# A minibinder on the surface of steroid C26-monooxygenase

The surface in question, on steroid C26-monooxygenase from Mycobacteriaceae, runs from hydrophobic strands near the N-terminus across short helical stretches to loops bearing tryptophans, prolines and charged side chains. A 66-residue minibinder lies over it. All structures and binding effects here are computed predictions, not experimental findings.

Target sequence: MFRACPTVDVDLPDGTAAVAVARQSDVRTVLSDDRFSRAQFRMRTPSAGSDFGLVNVDPPLHTVRRRLLRGWLTMRSAQQARPRIELVANGLVDDLLEKGPPADIYAQFCHPFPTLVHMDLLGLDVADLPYLAPRLAVAWSSDRYHGDEAANQLREYLASQIARARRAGAAGGLIAALARQDPASGLTDPEIVALSMGLLMAGAETTGSHLALSLVEILERPGLADELRHNPGAIPSAVEELLRWVWFDGRAGGPGKPHVATADVELHDRLISKGQVVIPLVDVANRDPDVFADPDDFCPHRYPNPHLGFGHGRHQCIGMAFARVELQVALQVVLSRLDGMALVPGARINWRTGIFTRGVSDLPVTWRRGGQ

Starting binder: MKTKEEARKEIERLYEEFEKKFGSGSSESSSERRRAFIAYALILIQYKFPEFPGLEFLEIVKELLS

Predicted starting complex, target first:
């Protein structure tokens, strides 16, 4: 008998025996309980993924790094940034309208929009976008040879920005703030680079990819784009439902990253033994019928919506406030200004999976020109 | 192209394996069986076919269990 979301033994291709958990309550436990460790999994498989300063780190070091960022990434900070976020979105749509349809909205909006927002937060010069954007697109792709090269170039760029911030004195932005901390309690330059790369990836690889997948979901549902265009007050709830709905987690590198049990832990229907590898299936938990009525239906007004789209617990996405505002602004601006936007008929969507997330390589769209 | 066809074949193989392990004599709804199979197969498909879209995986599972 399946209890809607069973716990399953799996053998991973590298020979690791693991337990996959899918019940939302068990997934929340794995993500929040200190007896499940991402850091111990990395110690067992050191070739697995990048650290980015927070992803593979347990308390207390994780707590210190997260505290250093917290004041910069609050909902208050994101709402205060909203007028600048809107200016970025409108500027990119101005360019789309000037060039006219058809367009690749992933390359011309979904990727550069959150990248520019996060560059501004970091204090990076927007003129550097043509250097950063192509490297961000490749760095966390499945192409590891060119991805590793791009990642090294990004690290070198960020190291140069730290040095520049120290020479410039009172420069604004997060990199400058981190670089000027007391040496006794601050971060090393490699740690500042790692955190800064994580925030750039959260712009391009995560928020940009989620936005593109969200647009696919909206455009494939008759009438939904027009509903959101004519009722923009529904956009916040639609964004939460998109966060529940979209299958975003790639290769278990994001919130579904493997953990090691550091003690025996009882989950709803299974004892997890000390030393077992546990994989929290976040995307399946977002369909848990014990939590969500009609979990297989997309409901743009769903409330409450306790999804795990940003994870849960100590590793919950530190950028989630910015991501919410970015997704809301993007949908508001794009749906209102690209009238009758649709997927180009007959166009193929080239799907992509990166190290952490799923997305598209491109997204060809069309829209009605003015006067219709 | 080839990846989608190969992924479908592997999903079908995993479904046969799942049925052997869990399915005989079950009274669960098709929705319950679908979610159970997804929990069984998802990580294996993600590892073997990293570029295969998660929503297409769900559509194939819906077809197999419809």

The binder's second helix supplies much of the initial contact, setting I43, L44 and Y47 against the target strand around V10 and L12, and R34 and R35 beside target D296. The following loop meets target W351, T353 and R358, and the third helix rests on target W247.

## 1. R35F

Binder R35, in helix 2, lies against target P289 and forms a salt bridge with D296. Phenylalanine here is predicted to make the design bind better, and R35F enters the baseline, the best design so far. The ring settles among target P6, A22, R23, V284, R287, D288 and P289. Filling this niche probably repays the lost salt bridge.

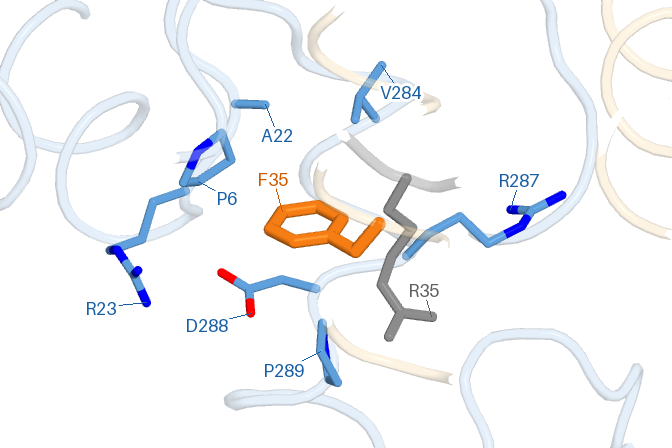
R35F among target P6, A22, V284, R287 and P289, with the old side chain gray, the new one orange and target residues blue. The close-ups each come from a single predicted structure, whose polar contacts are dashed; the text counts only contacts that most of the models share.

## 2. S31W and R34K

On helix 2, S31 only grazes target P289, P295 and D296, while R34 pairs with D296. For the double mutant, the computed result is a large loss in binding relative to the baseline. It has no reliable placement on the target. Tryptophan may be too bulky, or lysine a poor substitute for arginine's guanidinium group.

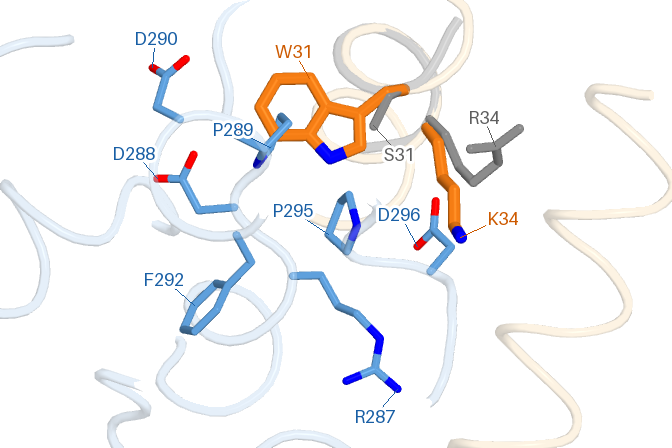
S31W and R34K overlaid on the baseline pose, near target P289, P295 and D296.

## 3. P50I

P50, in the loop after helix 2, hydrogen-bonds through its backbone to target T353 and R358. There is reason to expect that P50I makes binding much weaker. No dependable bound structure emerges, but proline's constrained ring plausibly holds the backbone in shape for those bonds.

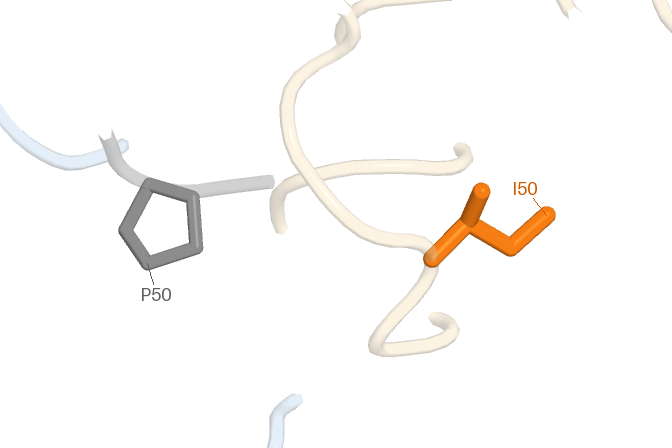
P50I overlaid on the baseline pose, with no target residue near enough to draw.

## 4. Y47D and E51S

Y47, in helix 2, covers target V10, L12 and P13, whereas loop residue E51 brushes T353 and R358. Introduced together, Y47D and E51S have little predicted effect on binding, and the baseline stays. D47 forms a salt bridge with target R251, while S51 skims W351 and T353. The new charge pair may offset the lost aromatic packing.

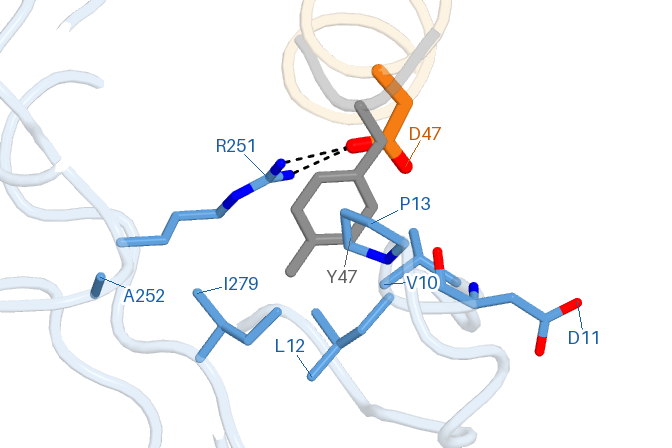
Y47D beside target V10, L12, P13 and R251.

## 5. A39G

This design removes the methyl group of A39, in helix 2, which touches target P6. It is modelled as a weaker binder than the baseline. Glycine makes only glancing contact with target P6, V8, A22, L281 and V284, so it probably gives up some packing and may also loosen the helix.

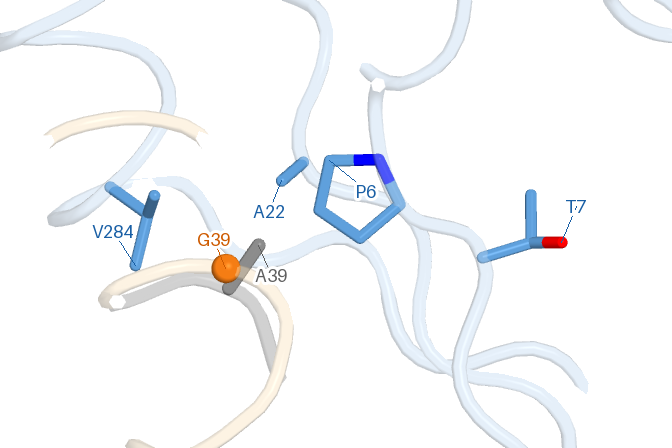
A39G with target P6, T7, A22 and V284.

## 6. R34K and F35H

Binder R34 pairs with target D296, and F35 occupies the niche between P6, V284 and P289. When R34K and F35H enter the baseline, predicted binding declines sharply. The bound arrangement is too uncertain to read contacts from. Histidine, smaller and more polar, may suit the niche poorly, although the lysine could equally be responsible.

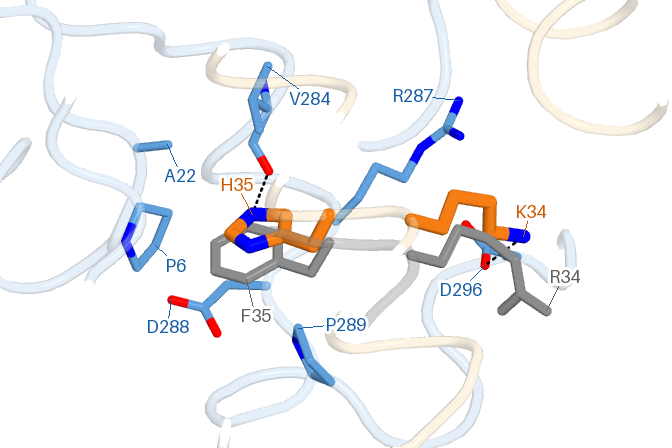
F35H and R34K near target P6, V284, P289 and D296.

## 7. I43V and E51D

I43, in helix 2, sits against target V10, A20, I279 and L281, while binder E51 lightly touches T353 and R358. With both mutations, the design is predicted to bind about as before, and neither is kept. Valine retains target V10 and L281, which may be enough to hold this hydrophobic patch, and D51 remains as peripheral as the glutamate.

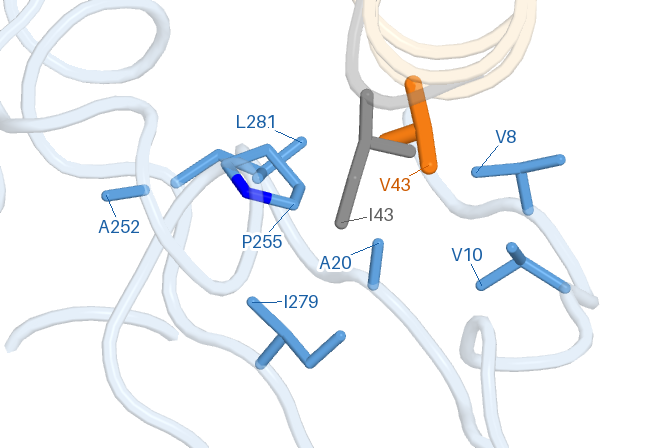
I43V facing target V10, A20, I279 and L281.

## 8. P53F

Binder P53, in the loop before helix 3, rests on target W351. For P53F, the predicted result is a large loss of binding against the baseline. The variant cannot be placed with confidence. Proline stacks well on tryptophan and restricts the backbone, and phenylalanine may upset both the fit and the loop's shape.

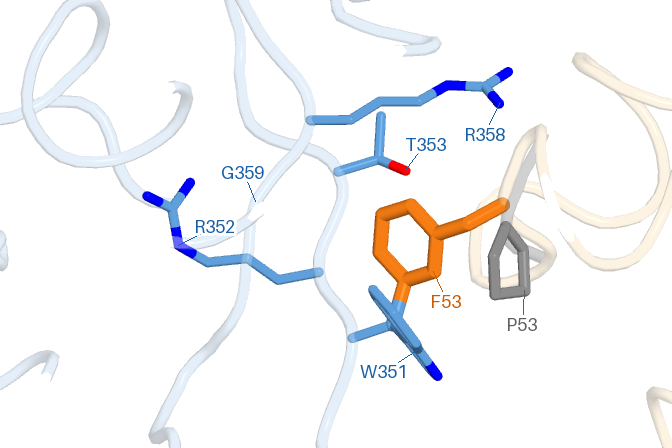
P53F near target W351, T353 and R358.

## 9. I38R and E51D

I38, in helix 2, contacts target V284, and binder E51 still lies at the fringe of T353 and R358. These mutations are expected to make binding stronger, and both join the baseline. R38 keeps the V284 contact and adds a salt bridge to target D296, against which binder R34 now also packs. D51 pairs with target R251. Charge complementarity is the likely explanation, but neither mutation is tested alone.

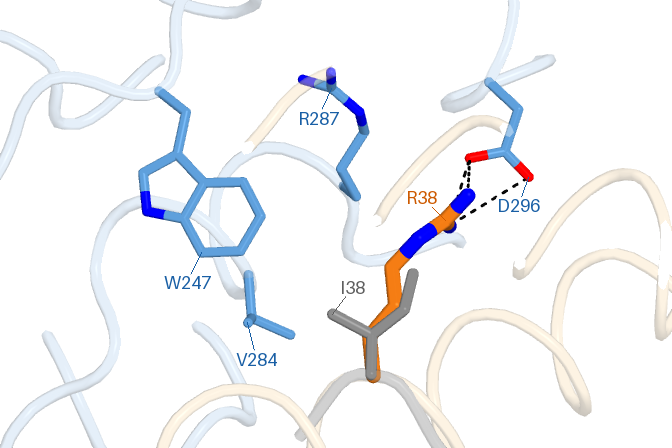
I38R with target W247, V284, R287 and D296.

## 10. A39M and F57M

Binder A39 is loosely ringed by target C5, P6, V8, A22, L281 and V284, while F57, in helix 3, leans on W247. Methionine at both positions severely impairs predicted binding. No trustworthy complex results. The longer side chain may crowd the space around position 39, or the loss of aromatic packing at 57 may be costly.

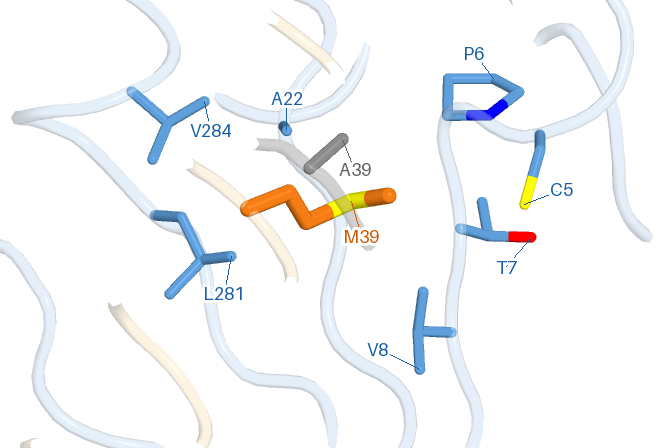
A39M among target P6, V8, A22, L281 and V284.

## 11. E28L

E28, in the loop before helix 2, lies against target F2. Built from the baseline, the E28L variant is the stronger binder in the prediction and is carried forward. Yet L28 makes no persistent contact with the target in this model, so the contacts do not explain the gain.

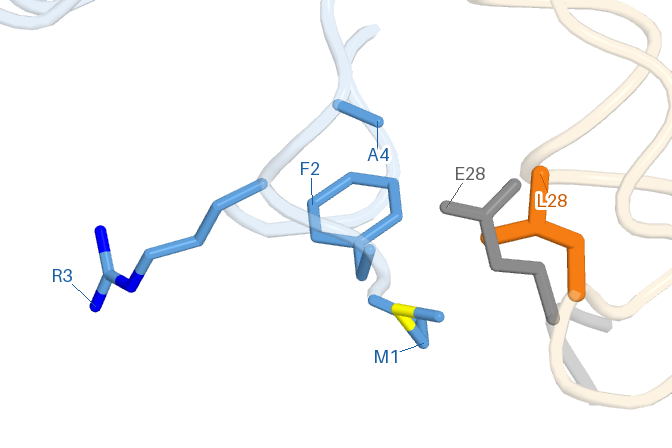
E28L beside target M1, F2, R3 and A4.

## 12. L55S

L55, in helix 3, touches target W247. When L55S is introduced, computed binding holds roughly steady, and the baseline keeps its leucine. Serine only brushes target W351, while binder L58 picks up contact with R287. The leucine's packing appears dispensable, or else is compensated nearby.

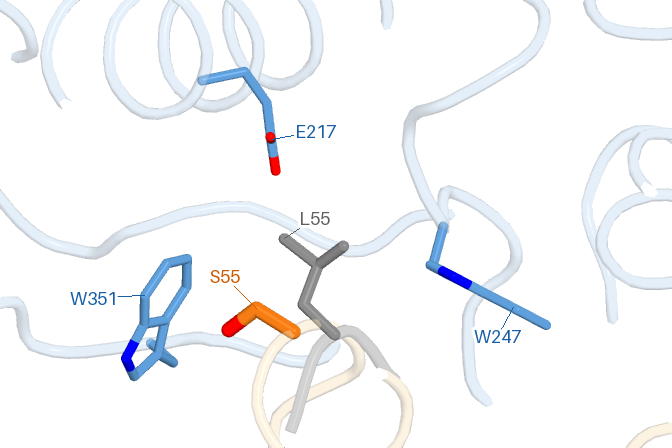
L55S with target E217, W247 and W351.

## 13. A36L and I43V

In helix 2, A36 just reaches target P6, and I43 nestles against V8, V10, A20 and L281. Together, the mutations are predicted to make the design bind worse. L36 presses on P6 and V43 loses A20. Binder F22 and F35 also shift their contacts, and R38 comes off target V284. Since I43V was tolerated in design 7, the bulkier leucine is the likelier cause, though the backgrounds differ.

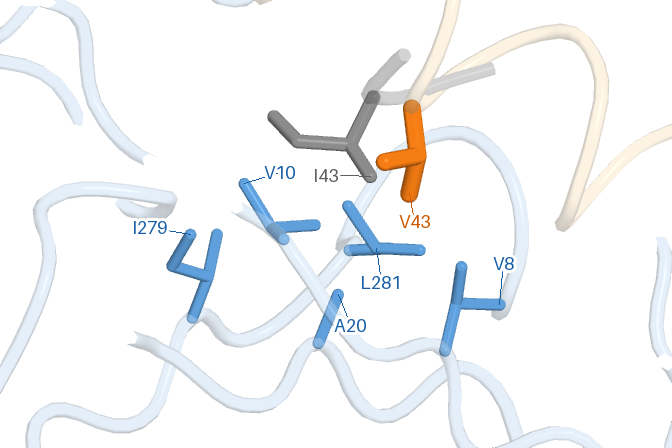
I43V against target V8, V10, A20, I279 and L281.

## 14. R34I and A36L

Binder R34 both packs against target D296 and forms a salt bridge with it, while A36 sits at the edge of P6. The modelled result for this pair is a large loss of binding relative to the baseline. I34 and L36 scarcely reach those partners. Binder F22 and Y40 lose target P6, and I43 loses A20. The missing salt bridge may explain why this design fares worse than the previous one, which also carried A36L.

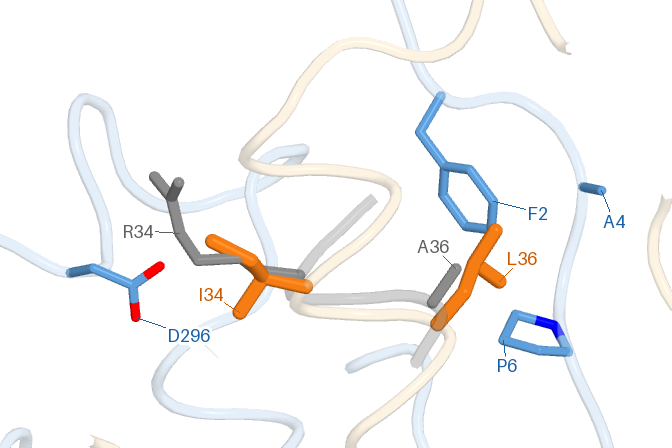
A36L and R34I with target F2, A4, P6 and D296.

## 15. L58T and E59K

In helix 3, L58 grazes target W247 and R287, and E59 has no lasting target contact. There is reason to expect stronger binding from L58T with E59K, and both are kept. T58 meets target W245, and K59 forms a salt bridge with E220. Elsewhere, binder L28 and A36 gain contact with target F2, and D51 hydrogen-bonds to the backbone of T353. Reversing the charge near E220 makes chemical sense, but its share cannot be separated from the threonine's.

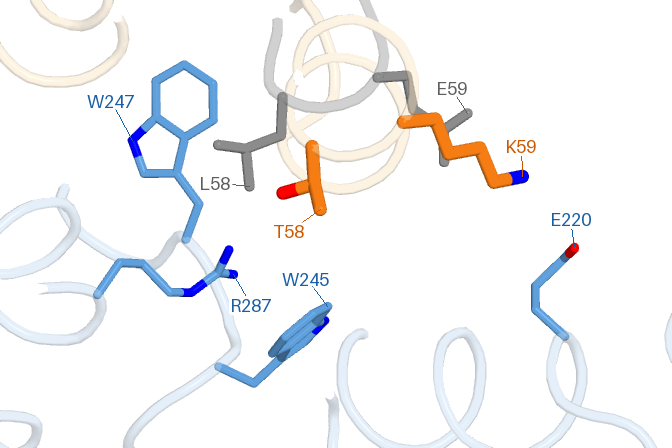
L58T and E59K near target E220, W245, W247 and R287.

## What this target wants from a binder

The best design is design 15, which carries E28L, R35F, I38R, E51D, L58T and E59K. It is predicted to bind far better than the starting binder, with a confidently modelled interface.

Final binder: MKTKEEARKEIERLYEEFEKKFGSGSSLSSSERRFAFRAYALILIQYKFPDFPGLEFTKIVKELLS

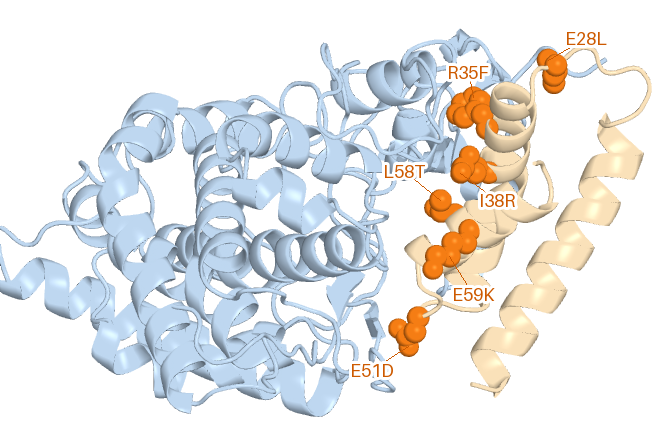
The final complex, with the target pale blue, the binder pale orange and side chains that differ from the start as orange spheres.

Along binder helix 2, the predictions favor phenylalanine at 35, in the niche by target V284 and P289, and arginines at 34 and 38, converging on target D296. Every design that replaces R34 fares far worse, though always with a second mutation. Hydrophobic side chains at 43, 44 and 47 cover the target's strands, with some latitude at 43 and 47. Alanine looks safest at 36 and 39: glycine at 39 lowers predicted binding, and larger residues at either position appear only in losing pairs.

In the binder's loops, the predictions favor leucine over glutamate at 28 and argue strongly for keeping prolines 50 and 53, beside target T353 and W351, over the bulky hydrophobic replacements tried. On helix 3, position 55 tolerates serine, while F57 and T58 meet target W247 and W245. Around these contacts, the favored designs offer complementary charges, with aspartate at 51 facing target R251 and lysine at 59 facing target E220.